# Nanobody substitutions against a YueH-like protein

The target was a YueH-like protein from Bacillaceae.

Target sequence: MKIRKTTILNKQEDLYIYENKKDDYFVVAVPVLEWSTYFTYDDPKDELVSRWSESLNEKVGGEEQAIELALKIFGWTREM

Starting nanobody, numbered sequentially along the chain: QLQLVESGGGLVQAGGSMRLSCAASGFNDDIAVGWHRQAPGKQRELVAKILTIYTVYDDSVKGRFTISRDNTKNTVYLQMNSLKVEDTAVYYCAAYDITSDVEEDYWGQGTQVTVSS

Predicted starting complex, target first:
Amino acid sequence: MKIRKTTILNKQEDLYIYENKKDDYFVVAVPVLEWSTYFTYDDPKDELVSRWSESLNEKVGGEEQAIELALKIFGWTREM
Amino acid sequence: QLQLVESGGGLVQAGGSMRLSCAASGFNDDIAVGWHRQAPGKQRELVAKILTIYTVYDDSVKGRFTISRDNTKNTVYLQMNSLKVEDTAVYYCAAYDITSDVEEDYWGQGTQVTVSS
């Protein structure tokens, strides 16, 4: 499991990334937002970013912040 | 280091159009690029940003400005239509790595846009 730090609403917060390599899935959690997601390598980037930005929008102060956080999550799971 | 060069600014009549270009030494999928502007006596403000293929606009320019990206030319464009006198500002291209742990932005030198009535 990997922990990333990112700024959310002007505060540095923890983001948790779990990869299950045996069953090829991810779980990502952002506890301060009470937000989490489940996905696999088969999920297309555009569908994930769209879904995540929609669910994050009201939690992170707007569309730009939601899209940026979604892109960070996707990019960080690619580095694992 | 990412180097950014803006071009395309100048003088234009209100209601007119202008296209700004931001050329870089290299863009990839993790590089966000934005246009900011600073009018005299005002703080620099975000105008438009492109995050890979996702675009975000300030409300004051929605429907008039379009940001686009051509990775084969390492260039980001700002197409500005229906220009107003209040769009007069120095326009800056800025870029950063979305996934970087270090918040470091790269800025161009700016290009002047002047909209005459």
């Amino acid at each position: 499991m990997k922990i990333r730090k990112t700024t959310i609403l002007n505060k540095q917060e923890d983001l948790y990334i779990y990869e299950n390599k045996k069953d090829d899935y991810f779980v990502v959690a952002v506890p301060v937002l009470e937000w989490s997601t489940y996905f696999t390598y088969d999920d297309p980037k555009d569908e994930l970013v769209s879904r995540w930005s929609e669910s994050l929008n009201e939690k992170v102060g707007g569309e730009e912040q939601a899209i940026e956080l979604a892109l960070k999550i996707f990019g960080w799971t690619r580095e694992m | 280091q990412l180097q950014l060069v803006e071009s395309g600014g100048g003088l234009v009549q209100a209601g007119g159009s202008m296209r700004l270009s931001c050329a870089a030494s290299g863009f990839n999928d993790d590089i966000a690029v934005g246009w900011h502007r600073q009018a005299p006596g005002k703080q620099r403000e975000l105008v438009a940003k492109i995050l890979t293929i996702y675009t975000v606009y300030d409300d004051s320019v929605k429907g008039r400005f379009t940001i686009s990206r051509d990775n084969t030319k390492n260039t980001v464009y700002l197409q500005m239509n229906s220009l107003k006198v209040e769009d007069t500002a120095v326009y800056y291209c800025a870029a950063y790595d979305i996934t970087s742990d270090v918040e470091e932005d790269y800025w161009g030198q700016g290009t002047q846009v002047t909209v005459s009535s």

All structures and outcomes were computed predictions, not laboratory measurements.

## Trial 1: T99->L and E103->R

Both substitutions lay in CDR3 of the starting binder, which could not be placed reliably enough to assign contacts. According to the model, the pair likely enhanced binding greatly. The variant became the reference, the best design so far and the base for further substitutions.

Binder L99 rested against target K72 and G75, with a backbone hydrogen bond to target W76, while R103 only grazed target E68. Leucine's longer nonpolar side chain plausibly suited this helical surface, although neither substitution was tested alone.

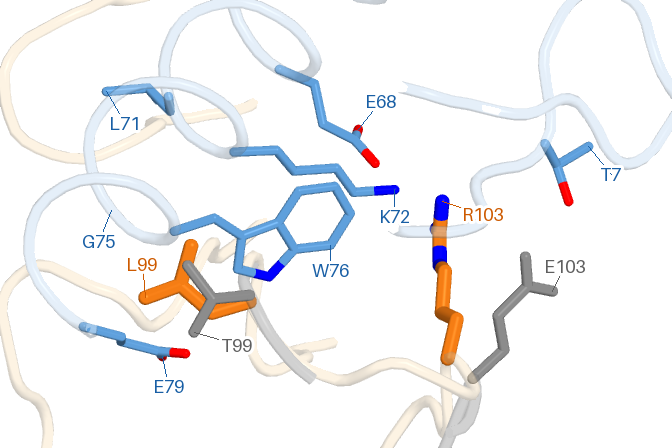
T99->L and E103->R, with old side chains gray, new ones orange and target residues, including E68, K72, G75 and W76, blue. Dashes in these pictures mark polar contacts in a single prediction; the text counts only contacts that most of the models share.

## Trial 2: V56->A

Binder V56, in CDR2, lay against target E63 and E64. Engineered into the reference, V56->A was predicted to loosen binding and was not kept.

A56 only brushed target E64. Binder K49 gained a salt bridge to target E68, binder L51 shifted from target I67 to E68 and L71, and binder Y54 lost target V49. Alanine was probably too small to support this patch.

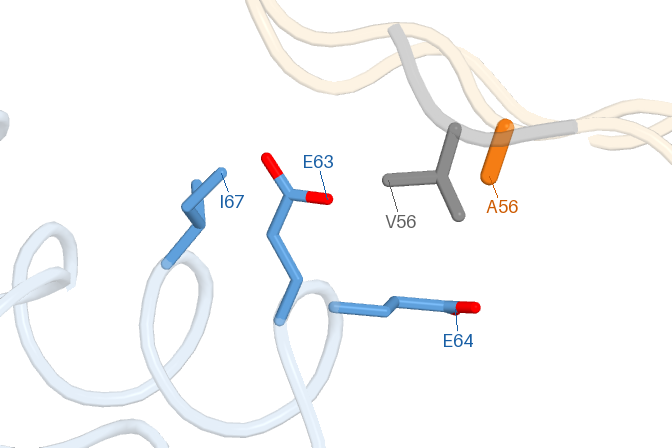
V56->A beside target E63, E64 and I67.

## Trial 3: Y96->D and L99->V

In CDR3, Y96 leaned on and hydrogen-bonded to target E68, while L99 met target K72, G75 and W76. In this binder, the substitutions sharply reduced predicted binding and were dropped.

No reliable binding arrangement emerged. Aspartate may have repelled target E68, and valine may have lacked leucine's reach.

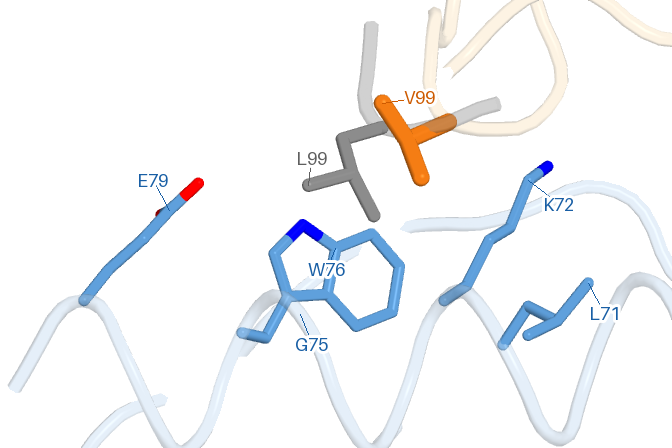
L99->V beside target K72, G75 and W76.

## Trial 4: L51->K and R103->K

Binder L51, in CDR2, contacted target I67, and R103 skimmed target E68. Against the reference, the variant was expected to bind far more weakly and was set aside.

Its position on the target was uncertain. Because R103->K conserved the charge at a marginal contact, placing lysine beside nonpolar target I67 seemed the likelier cause.

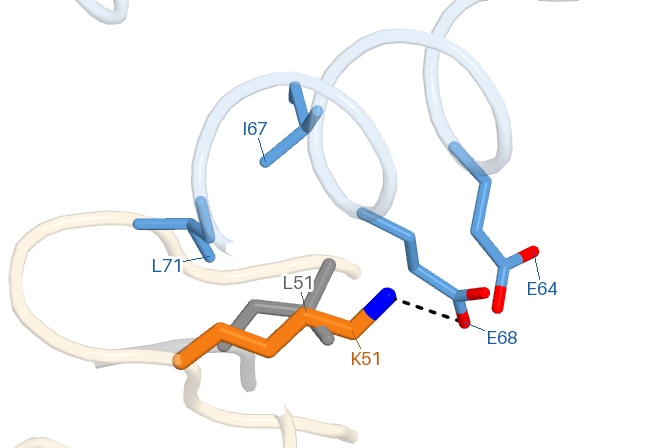
L51->K beside target E64, I67, E68 and L71.

## Trial 5: I98->M and L99->P

In CDR3, I98 touched target L71, and L99 engaged target K72, G75 and W76. The computed outcome, relative to the reference, was a large loss.

The discarded variant gave no dependable complex. Proline restricts the backbone and lacks an amide hydrogen, so it may have disrupted the bond to target W76. Methionine's effect could not be separated.

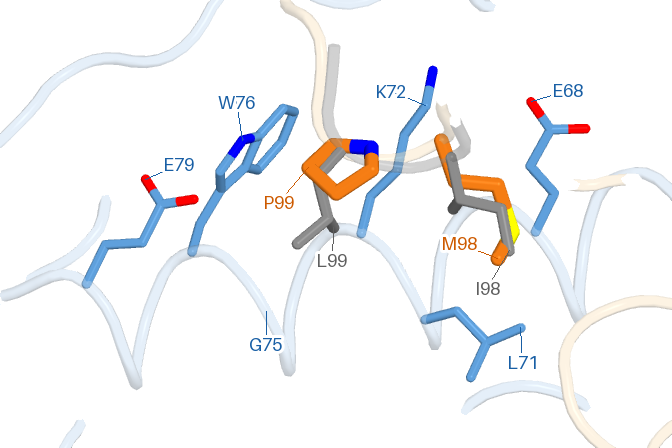
I98->M and L99->P beside target L71, K72, G75 and W76.

## Trial 6: I31->L and I98->L

Binder I31, in CDR1, made no consistent target contact, whereas I98 touched target L71. The model indicated that the pair likely diminished binding, so the reference stood.

L31 likewise made no lasting contact. L98 retained target L71, and both it and binder L51 gained contact with target E68. These contacts did not explain the loss.

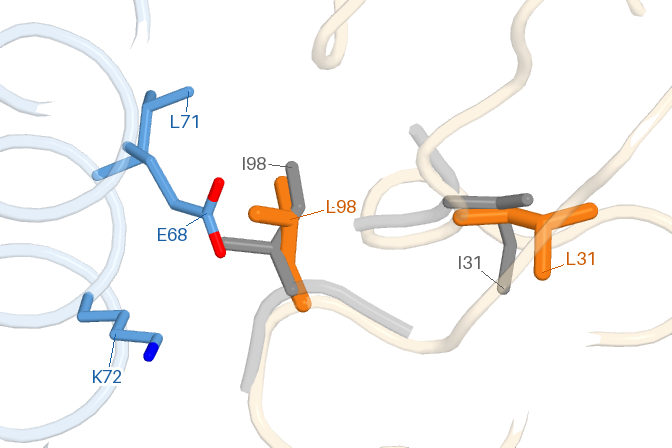
I31->L and I98->L, shown with target E68, L71 and K72.

## Trial 7: L51->R and I98->L

Binder L51 and I98 lay against target I67 and L71, respectively. Introduced into the reference, the substitutions greatly loosened modelled binding and were not retained.

The variant could not be positioned with confidence. Since I98->L had allowed a defined interface in trial 6, arginine was the likelier cause, consistent with position 51 disfavoring a positive charge.

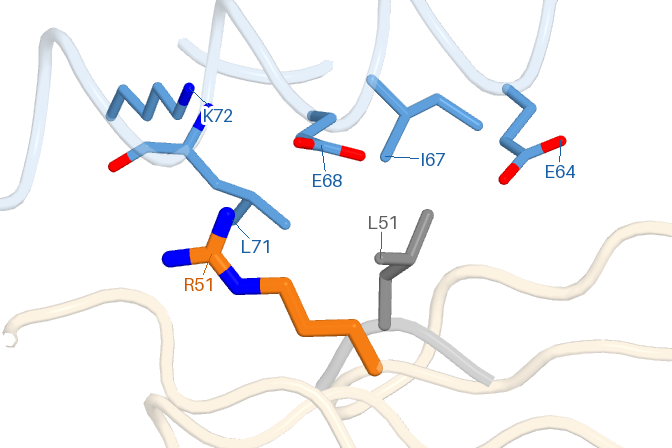
L51->R overlaid on the reference pose, beside target E64, I67, E68 and L71.

## Trial 8: L99->I and D101->A

In CDR3, L99 met target K72, G75 and W76, and D101 formed a salt bridge with R4 on a target strand. In this binder, the pair strongly reduced predicted binding and was dropped.

I99 kept the backbone bond to target W76 but lost the packing against K72 and G75. A101 lost the salt bridge and only grazed target K5. Either loss could have contributed.

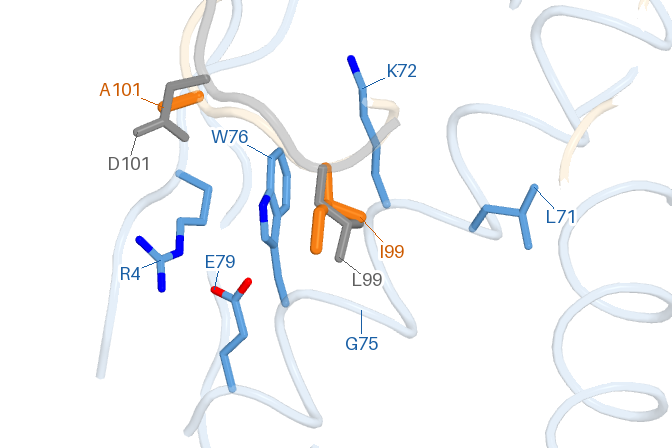
L99->I and D101->A beside target R4, K72, G75 and W76.

## Trial 9: D101->E

Binder D101 was paired with the positive charge of target R4. Compared with the reference, the glutamate variant was predicted to bind more tightly, and it became the new reference.

E101 kept the salt bridge and also lay against target R4, K5 and W76, while binder L99 gained packing against target W76. The extra methylene probably let the same charge reach further across the surface.

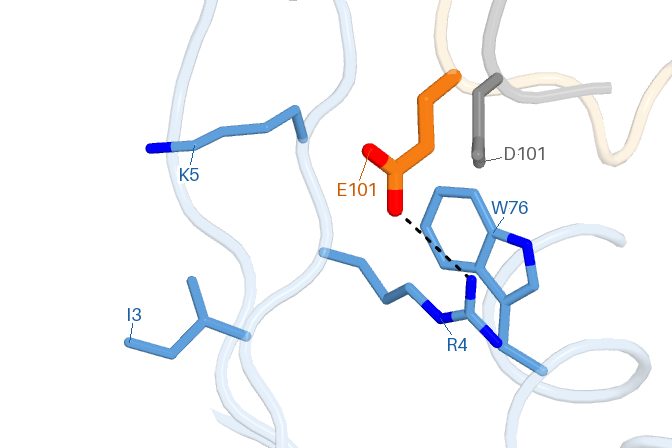
D101->E beside target I3, R4, K5 and W76.

## Trial 10: L51->M and V56->F

In the reference's CDR2, L51 touched target I67 and V56 touched target E64. The predicted outcome was a gain in binding, and both substitutions were carried forward.

M51 lay against target E68, and F56 spanned target E63, E64 and I67. Binder K49 gained a salt bridge to target E68. Binder E101 gained a hydrogen bond to the backbone of target K5 but lost contact with W76. The aromatic ring and flexible methionine may have covered the helix better together, though neither was isolated.

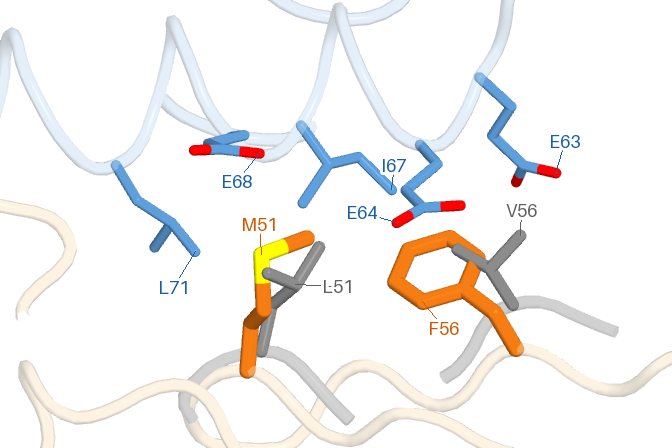
L51->M and V56->F beside target E63, E64, I67 and E68.

## Trial 11: Y54->F and L99->V

Binder Y54, in CDR2, contacted target V49, I67 and L71, and L99 covered target K72, G75 and W76. By the model's account, the pair likely diminished binding severely, leaving the reference unchanged.

F54 lost target L71, and V99 kept only target G75 and the backbone bond to W76. Binder K49 lost packing against target E64, and binder E101 its hydrogen bond to target K5. The smaller side chains probably fitted less closely.

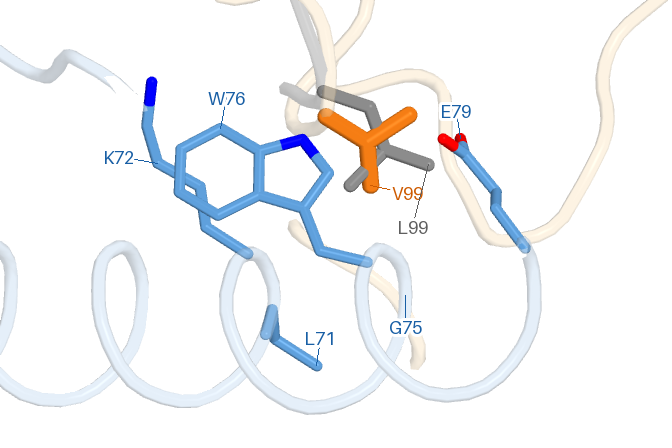
L99->V shown with target L71, K72, G75 and W76.

## Trial 12: Y96->R and L99->V

Binder Y96 hydrogen-bonded to target E68, and L99 sat against target K72, G75 and W76. Built into the reference, the pair was predicted to loosen binding greatly and was rejected.

No credible placement was found, although arginine could in principle have paired with target E68. Every variant containing V99 fared poorly, so arginine's share remained unclear.

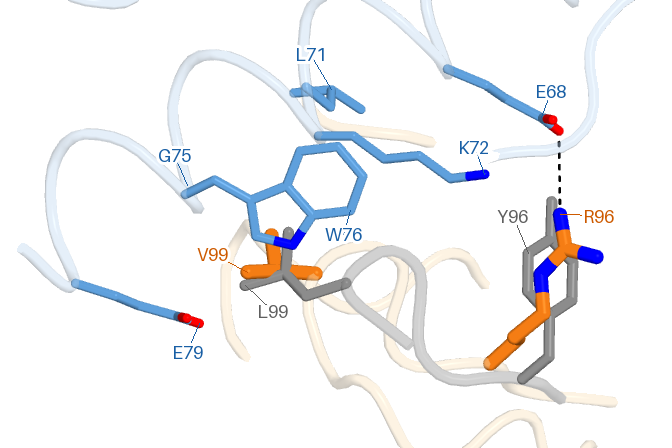
Y96->R and L99->V beside target E68, K72, G75 and W76.

## Trial 13: F56->Y and L99->K

Binder F56 covered target E63, E64 and I67, and L99 covered target K72, G75 and W76. In this binder, the substitutions sharply reduced computed binding and were not kept.

K99 formed a salt bridge with target E79 but lost K72. Y56 retained only target E64, and binder K49 lost its bridge to target E68. The new charge pair apparently did not offset these losses.

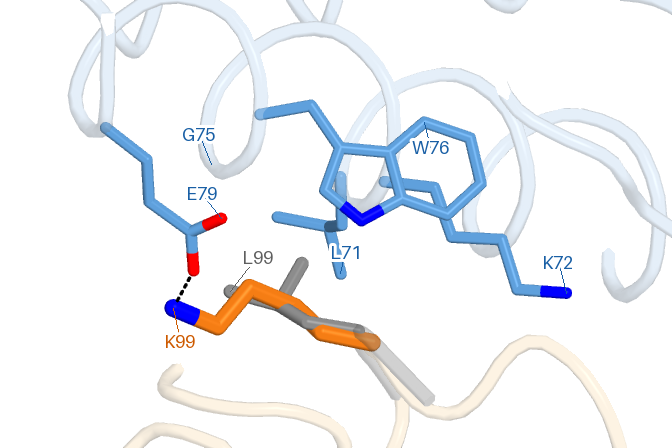
L99->K beside target K72, G75, W76 and E79.

## Trial 14: Y96->F and L99->G

Binder Y96 engaged target E68, while L99 engaged target K72, G75 and W76. Against the reference, the variant was expected to bind far more weakly and was discarded.

Its interface could not be resolved with confidence. Phenylalanine lacks tyrosine's hydrogen-bonding hydroxyl and glycine has no side chain to pack, so both may have contributed.

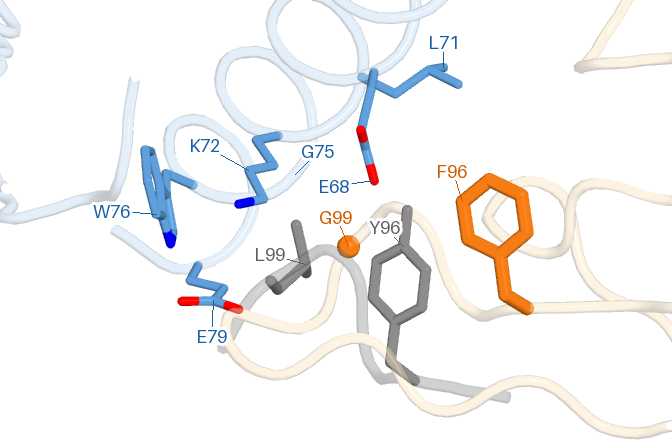
Y96->F and L99->G beside target E68, K72, G75 and W76.

## Trial 15: I98->K

Binder I98 made a nonpolar contact with target L71. With the reference as the point of comparison, the modelled outcome was a large loss, and isoleucine was retained.

This substitution alone left the binder without a reliable placement. The likely reason was the cost of burying a charge against target L71, perhaps compounded by repulsion from target K72.

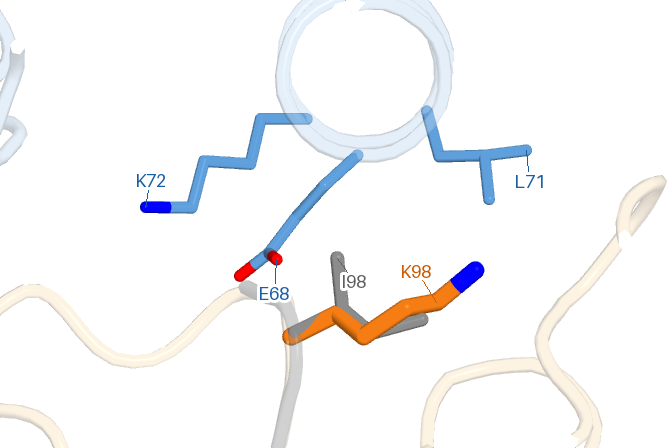
I98->K overlaid on the reference pose, beside target E68, L71 and K72.

## Trial 16: Y96->R and L99->P

Binder Y96 contacted target E68, and L99 contacted target K72, G75 and W76. The model suggested that the pair likely diminished binding greatly, so the reference stayed.

No trustworthy complex resulted. Each substitution had appeared in another poor pair, and together they probably disturbed both the contact with target E68 and the shape of CDR3.

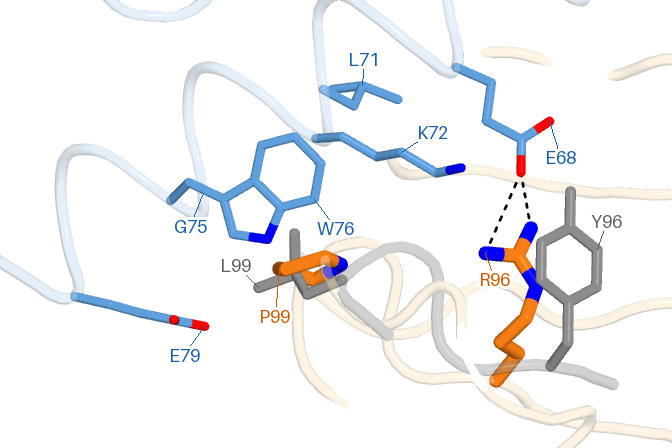
Y96->R and L99->P beside target E68, K72, G75 and W76.

## Trial 17: I98->K and L99->S

Binder I98 and L99 together covered target L71, K72, G75 and W76. Placed in the reference, the substitutions greatly loosened predicted binding and were dropped.

The binder again had no dependable position. I98->K alone had sufficed for this in trial 15, so serine's effect could not be judged.

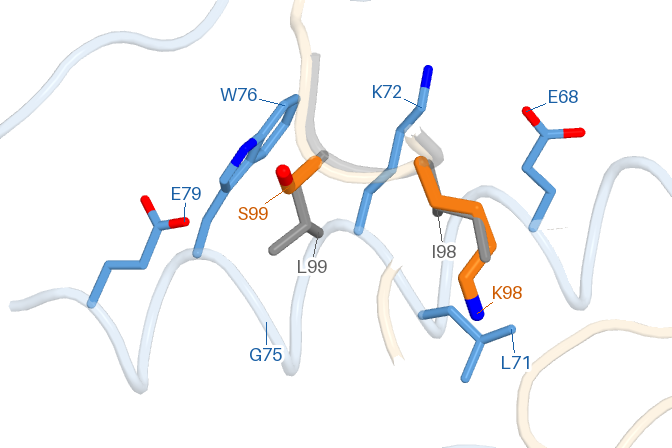
I98->K and L99->S overlaid on the reference pose, beside target L71, K72, G75 and W76.

## Overall design and target preferences

The best design came from trial 10 and carried L51->M, V56->F, T99->L, D101->E and E103->R. It was predicted to bind far better than the start, through a confidently modelled interface.

Final sequence: QLQLVESGGGLVQAGGSMRLSCAASGFNDDIAVGWHRQAPGKQRELVAKIMTIYTFYDDSVKGRFTISRDNTKNTVYLQMNSLKVEDTAVYYCAAYDILSEVREDYWGQGTQVTVSS

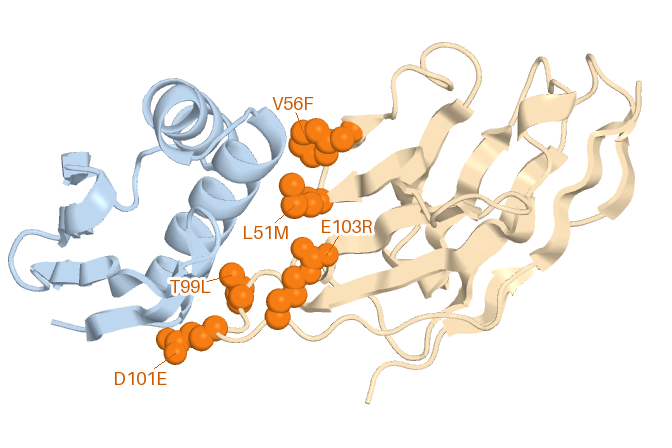
The whole final complex, with the target pale blue, the binder pale orange and side chains that differ from the start as orange spheres.

In CDR3, the predictions favored nonpolar I98 against target L71 and L99 against target K72, G75 and W76. Flanking them, Y96 hydrogen-bonded to target E68, and E101 suited target R4 and K5 better than the shorter aspartate. In CDR2, they favored bulky uncharged side chains: M51 at target E68, Y54 over target V49, I67 and L71, and F56 across target E63, E64 and I67. Binder K49, bridging target E64 and E68, and binder T52, touching target L71, were never varied.

The predictions most clearly disfavored alanine at binder position 56 and lysine at 98. Paired substitutions also argued against a positive charge at 51, removing the acid at 101, replacing Y96, and exchanging L99 even for valine or isoleucine.